The target is the high-potential iron-sulfur protein from Pseudomonadota.

Target sequence: MDSTPPPSTDSAVQDSSPAPSAESAAPAAPAKVSQASVQYQIQPKGEQKCGNCVNFIAESNTCKVVDGQISPEGWCTLWAQKA

Starting binder sequence: SPSERAARDVRQLLDALRAILREIRDLRRAGRPEAAREAAREIAEAATARFDQIRRIYPFISRRYIEMFEFLLLAIRRVARGDGERLYREAQRM

Predicted structure:
Amino acid sequence: MDSTPPPSTDSAVQDSSPAPSAESAAPAAPAKVSQASVQYQIQPKGEQKCGNCVNFIAESNTCKVVDGQISPEGWCTLWAQKA
Amino acid sequence: SPSERAARDVRQLLDALRAILREIRDLRRAGRPEAAREAAREIAEAATARFDQIRRIYPFISRRYIEMFEFLLLAIRRVARGDGERLYREAQRM
């Protein structure tokens, strides 16, 4: 008889990975386009930069339309001067 | 040459819009049509603002480039409305 008792099944009840039903309700990918699609670059294009772009959100260093963290010195093809 | 800079800037924008259109269509295929609509609405606004600024700096942009931009913008706007089908073919029938 194998006297190897199962390890305490409590550790097998991690429950942290039950049915993946919550995954479909989890925050999905943001409704923004990738930095690659807009040819984002970390340096400005002349005087054009995210810091003076109408789409830039300075409080979080993000963009209204492009996903991810955005440098105020960066640039992308959707740049438009604020005001 | 300023006209070559303008053409380069417009072609860069058009290339980006084609890539963007592919991405928002991929969101629909992944079962995320609401995300695709939201992204398309924001992109149409941003692309219009960008093109308007290019036109201000370079007032002699080729009519062909204007037509290409308007075509891609229409395609994006159809995704924003939840209708990404043959817009340009049906609009030409009017």

All structures and binding effects described here are computed predictions, not experimental measurements.

## Variant 1: D15Q

D15, in the binder's first helix, only grazes target Q39. Once D15Q is made, the binder is predicted to grip the target about as tightly as the starting design, which remains the reference. Glutamine is just as marginal a neighbor of Q39, suggesting that the charge here matters little.

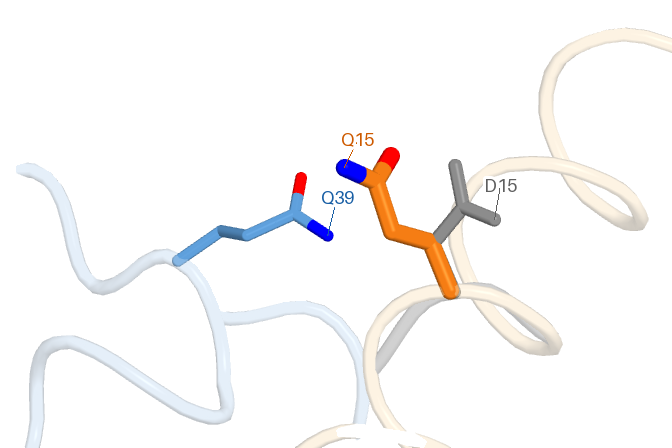
D15Q beside target Q39, with the old side chain in gray, the new one in orange and target residues in blue. Throughout, dashed lines are the polar contacts of just the one model drawn; some don't hold up in repeat predictions, and the text doesn't count them.

## Variant 2: A16G

The next binder residue, A16, rests against target T77. The A16G variant performs worse than the reference in the model. Glycine only brushes target S37, Q39 and T77. Removing the methyl group probably leaves a gap, and glycine's flexibility may also loosen the helix.

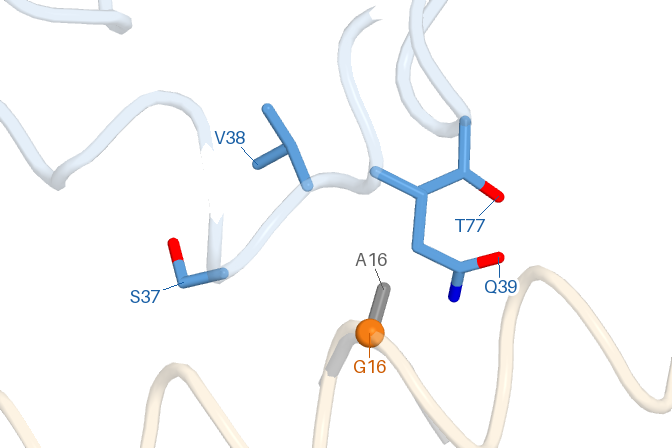
A16G with target S37, V38, Q39 and T77.

## Variant 3: A35L

A35, early in the binder's second helix, lies just within reach of target A31. Under A35L, the interface is expected to become neither stronger nor weaker. Leucine does settle against A31, but covering a small side chain at the edge of the site apparently adds little. The substitution is not kept.

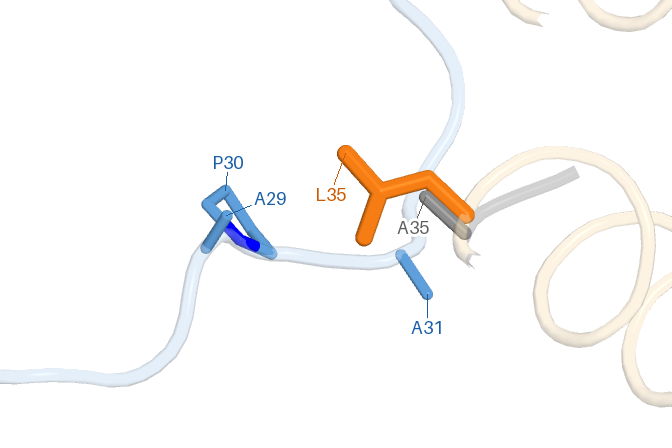
A35L with target A29, P30 and A31.

## Variant 4: A47N

Further along the second helix, binder A47 makes faint contact with target L78. With A47N, the predicted grip is far looser than that of the reference. Asparagine touches L78 just as faintly, so the contacts do not explain the loss. Its greater bulk and poor fit to helical backbones may disturb the binder itself.

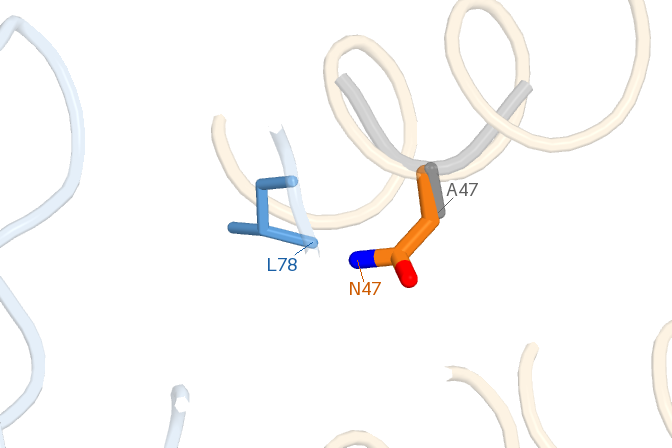
A47N beside target L78.

## Variant 5: A16Q

A16Q replaces the binder methyl group that lies against target T77 with a longer, polar side chain. This variant is predicted to perform far worse than the reference. The model yields no reliable bound arrangement, so new contacts cannot be assigned. The first helix probably sits too close to the target here to accommodate glutamine.

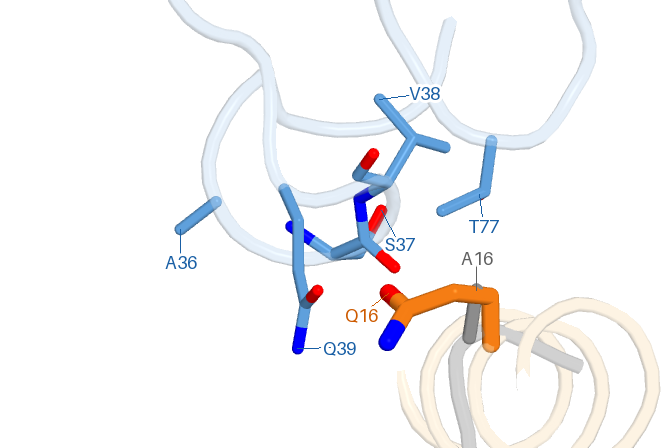
A16Q with target A36, S37, V38, Q39 and T77.

## Variant 6: A46F

Binder A46, in the second helix, sits against target L78. Under A46F, the modelled interface becomes much weaker. The ring lies against target N55 and V65 instead, while binder R50 loses its packing with L78 and binder Q12 loses its contact with target T77. Phenylalanine appears too large for the space beside L78, shifting both helices out of their close fit.

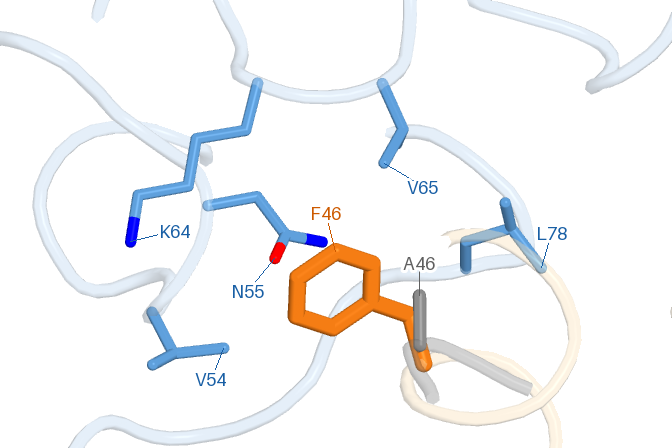
A46F with target V54, N55, K64, V65 and L78.

## Variant 7: A16S

A16S adds a hydroxyl group to the binder side chain that rests against target T77. Once it is made, the binder is predicted to grip the target more tightly than the reference does. Serine keeps the packing against T77 and forms hydrogen bonds with target Q39, T77 and the backbone of S37. It seems small enough for this tight space while satisfying the polar groups that line it. The A16S design becomes the reference.

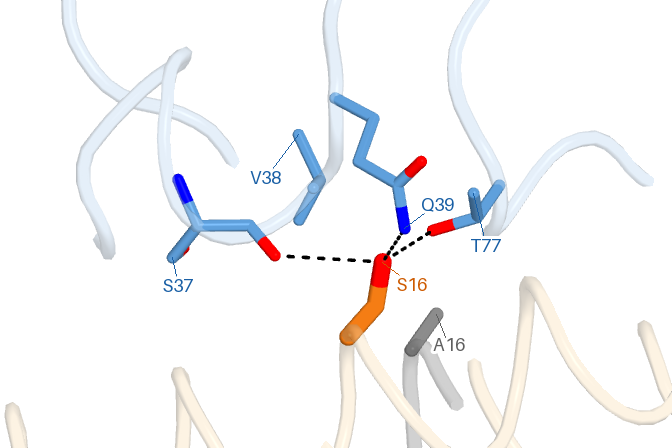
A16S with target S37, V38, Q39 and T77.

## Variant 8: S16H

Binder S16 hydrogen-bonds to target Q39, T77 and the S37 backbone. In the model, the S16H variant fares far worse than the reference, and its placement on the target is too uncertain to interpret. Histidine can also form hydrogen bonds, but, like glutamine, it probably needs more room than this position offers.

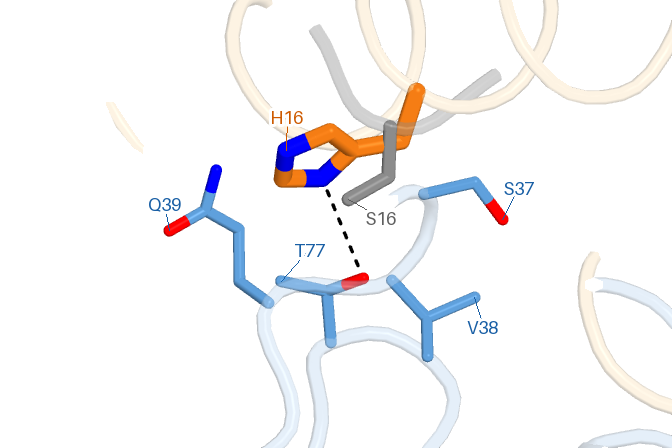
S16H with target S37, V38, Q39 and T77.

## Variant 9: I43N

I43, in the binder's second helix, makes nonpolar contact with target V33 and V65. Under I43N, the interface is predicted to weaken greatly. No dependable bound structure emerges. A likely reason is that valine side chains offer an amide no hydrogen-bonding partner, so asparagine gives up hydrophobic packing with nothing in return.

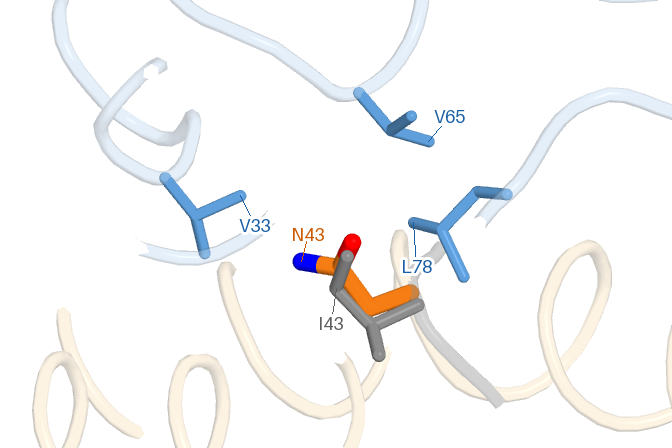
I43N, laid onto the earlier design's pose, with target V33, V65 and L78.

## Variant 10: I20L

Binder I20, one helical turn beyond S16, lies against target V33 and V38. With I20L, the binder is expected to hold the target more tightly than the reference does. Leucine keeps those contacts and also reaches target S37. Binder E23 gains packing against V33 and a hydrogen bond to S37, although binder I43 loses touch with target V65. Moving the side-chain branch away from the backbone may let the first helix seat more closely. The design carrying A16S and I20L becomes the reference.

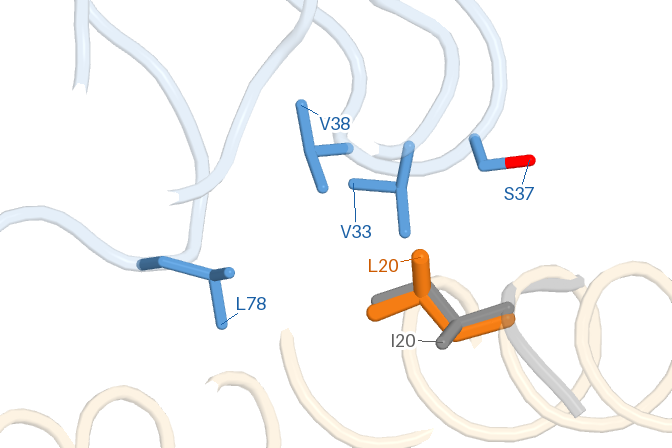
I20L with target V33, S37, V38 and L78.

## Variant 11: L13S

L13, in the binder's first helix, skims target T77 and L78. The L13S variant is predicted to perform worse than the reference. Serine hydrogen-bonds to the T77 backbone, and binder R50 bonds to the backbone of target W79 while moving away from the like charge of target K45. However, binder A46 no longer rests against L78. Leucine may support the nonpolar packing around L78 in a way that these polar gains cannot replace.

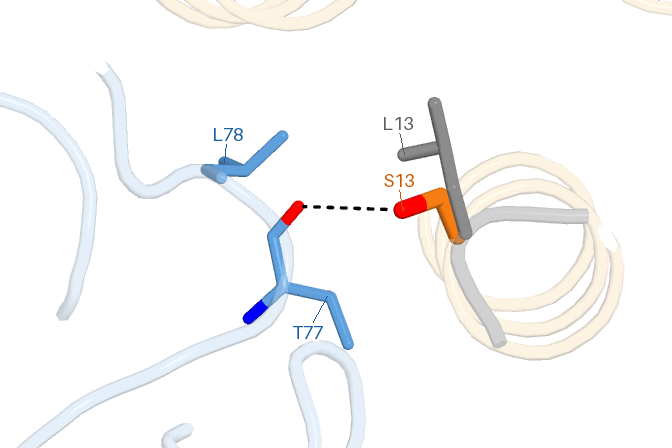
L13S with target T77 and L78.

## Variant 12: R50Q

Binder R50, in the second helix, lies along target L78 and hydrogen-bonds to the T77 backbone, with its positive charge close to that of target K45. Under R50Q, the computed interface becomes weaker. Glutamine removes the like-charge pairing, keeps the backbone bond and adds a bond to target Q48, but gives up the L78 packing. Binder L20 and E42 gain contact with target L78 and V65, respectively, whereas binder I43 leaves target V33 and binder Q53 loses its bond to the target Q81 backbone. The fit that arginine's long side chain supports seems to outweigh any repulsion.

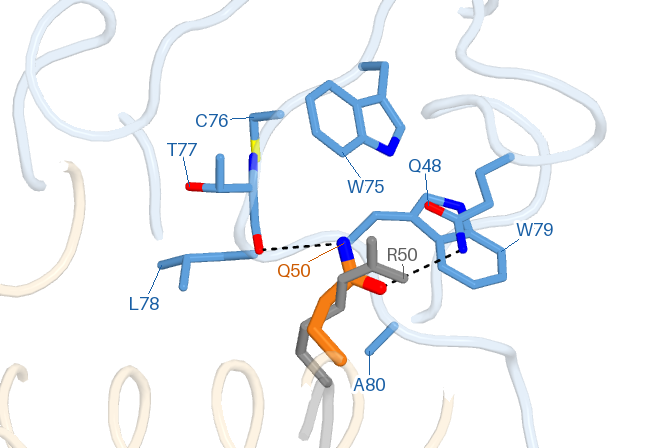
R50Q with target Q48, W75, C76, T77, L78, W79 and A80.

## Variant 13: Q12H

Binder Q12, in the first helix, hydrogen-bonds to target Q39 and K45 and nestles against Q39, W75 and T77. Once Q12H is made, the predicted grip is about as tight as that of the reference, which is retained. Only a backbone hydrogen bond with Q39 survives, and binder S16 loses its packing against T77. The contacts do not explain this tolerance, though the glutamine side chain may contribute less than its interactions suggest.

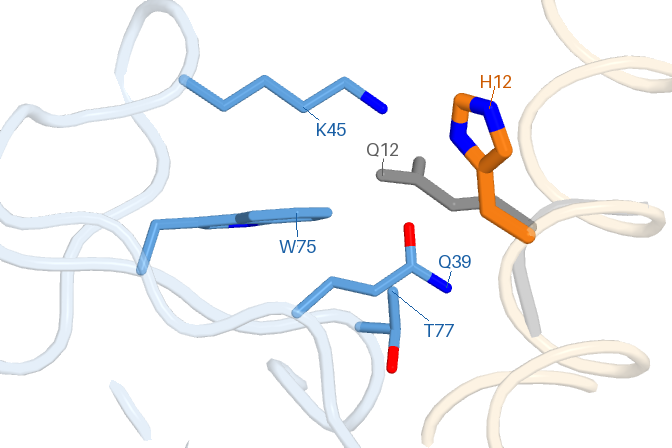
Q12H with target Q39, K45, W75 and T77.

## Variant 14: A49L

A49, in the binder's second helix, has only glancing contact with target A80. The A49L variant performs on par with the reference in the model and is not carried forward. Leucine makes contact with target V54 and A80. As at binder position 35, extra nonpolar contact at the rim appears to bring little benefit.

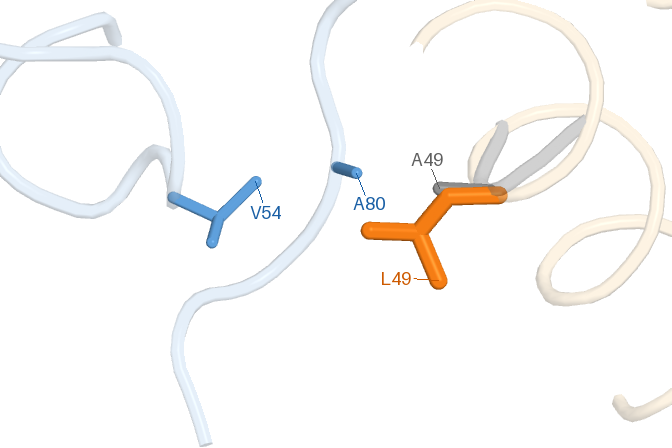
A49L with target V54 and A80, with the old binder laid onto the new pose.

## Variant 15: A47S

A47S places a small polar side chain where binder A47 grazes target L78. The interface is predicted to be neither stronger nor weaker, and the reference is unchanged. Serine stays at the fringe of L78. Since asparagine is poorly tolerated here, size or shape probably matters more than polarity.

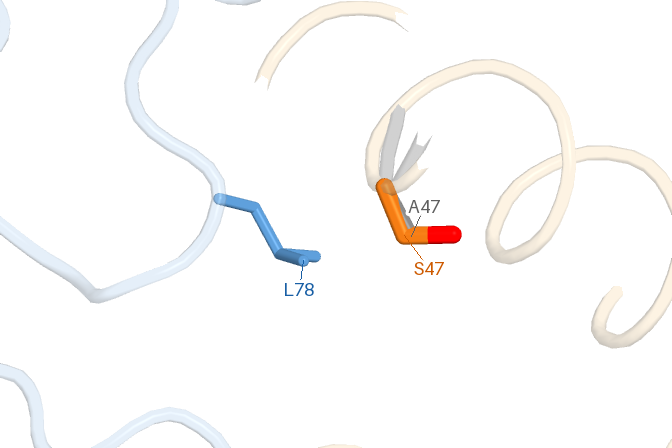
A47S beside target L78.

## Variant 16: D15L

D15L puts a nonpolar side chain in place of the binder aspartate that brushes target Q39. The binder is expected to grip about as tightly as the reference, so aspartate stays. Leucine engages Q39 no more closely. Charged, polar and nonpolar residues behave alike here, consistent with a position largely outside the interface.

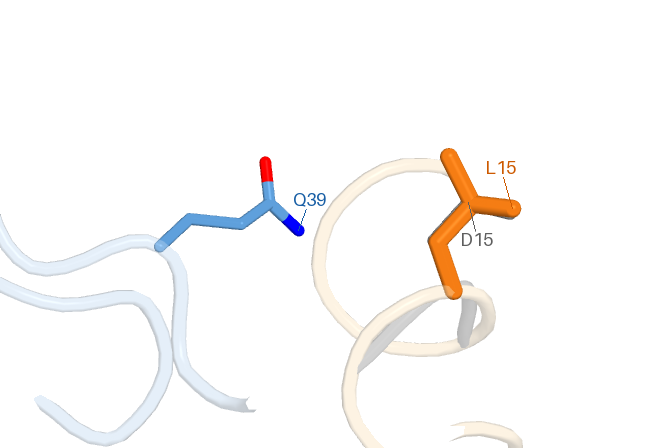
D15L beside target Q39.

## Variant 17: L20F

Binder L20 fits against target V33, S37 and V38. The L20F variant is predicted to perform far worse than the reference. Phenylalanine keeps these contacts and extends to target L78, but binder Q12 loses a hydrogen bond to target Q39 and its packing against W75 and T77. The ring may wedge the first helix away from the target. Because Q12H sheds similar contacts without a predicted penalty, those losses probably signal a poor fit more than they cause it.

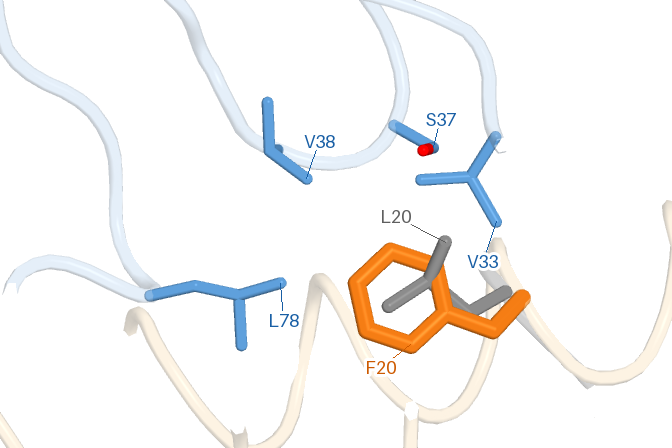
L20F with target V33, S37, V38 and L78.

## Variant 18: L13P

L13P introduces proline where binder L13 lightly contacts target T77 and L78. Under this substitution, the modelled interface becomes far weaker. Proline retains only a faint contact with T77. Binder Q12 loses a hydrogen bond to target Q39 and its packing against W75, and binder S16 no longer rests against T77. Like serine, proline removes leucine's bulk, and its lack of a backbone amide hydrogen probably also distorts the helix.

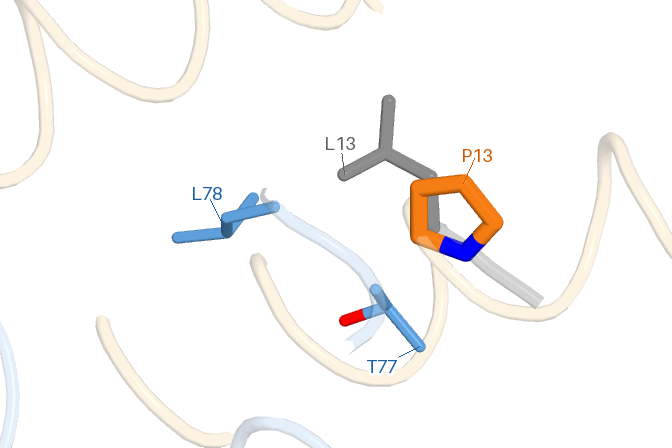
L13P with target T77 and L78.

## Variant 19: E23N

Binder E23, in the first helix, lies against target V33 and S34 and hydrogen-bonds to S37 and to both the backbone and side chain of S34. With E23N, the predicted grip is much looser than that of the reference. Only the bond to S37 remains. The shorter, neutral asparagine apparently cannot reach S34 or cover V33 as glutamate does.

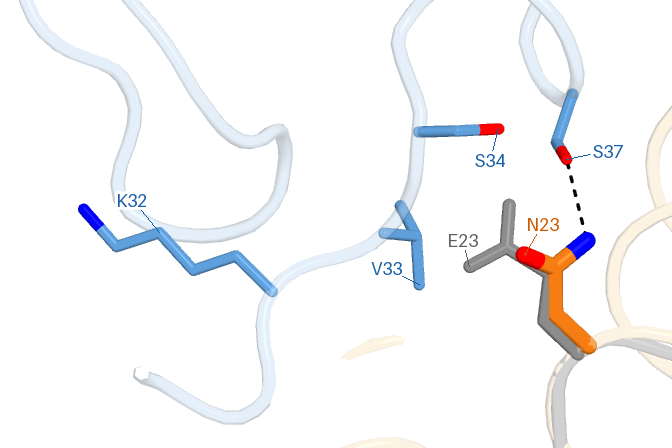
E23N with target K32, V33, S34 and S37.

## The final design and what the target favors

The best design overall carries A16S and I20L and is predicted to bind more strongly than the starting design, with a confidently modelled interface.

Final binder sequence: SPSERAARDVRQLLDSLRALLREIRDLRRAGRPEAAREAAREIAEAATARFDQIRRIYPFISRRYIEMFEFLLLAIRRVARGDGERLYREAQRM

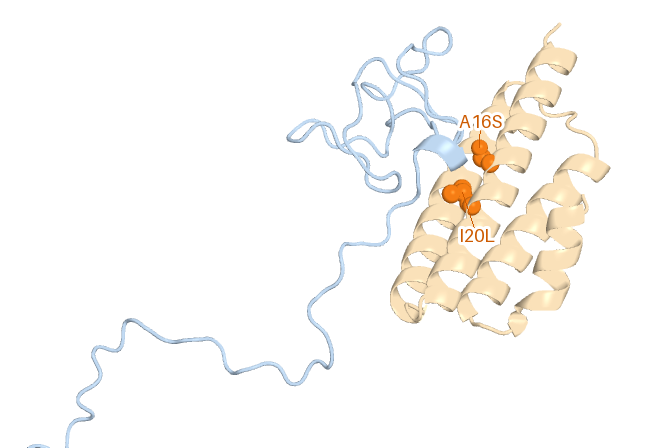
The final complex, with the target in pale blue, the binder in pale orange and the side chains that differ from the start as orange spheres.

The predictions favor a close fit of both binder helices against the target surface formed by V33, S34, S37, V38, Q39, T77 and L78. In the first helix, position 16 prefers a small hydrogen-bonding side chain, serine, between target S37, Q39 and T77. Position 20 prefers leucine against target V33 and V38, and position 23 needs the reach of glutamate toward target S34. Leucine at position 13 is worth keeping despite its faint direct contact.

In the second helix, the predictions favor hydrophobic isoleucine at position 43 against target V33, small residues at 46 and 47 near target L78, and arginine at 50 even with target K45 nearby. Binder positions 12, 15, 35 and 49 tolerate the substitutions tried, without predicted gain. The changes to avoid are glycine or large side chains at 16, phenylalanine at 20 or 46, asparagine at 23, 43 or 47, glutamine at 50, and serine or proline at 13.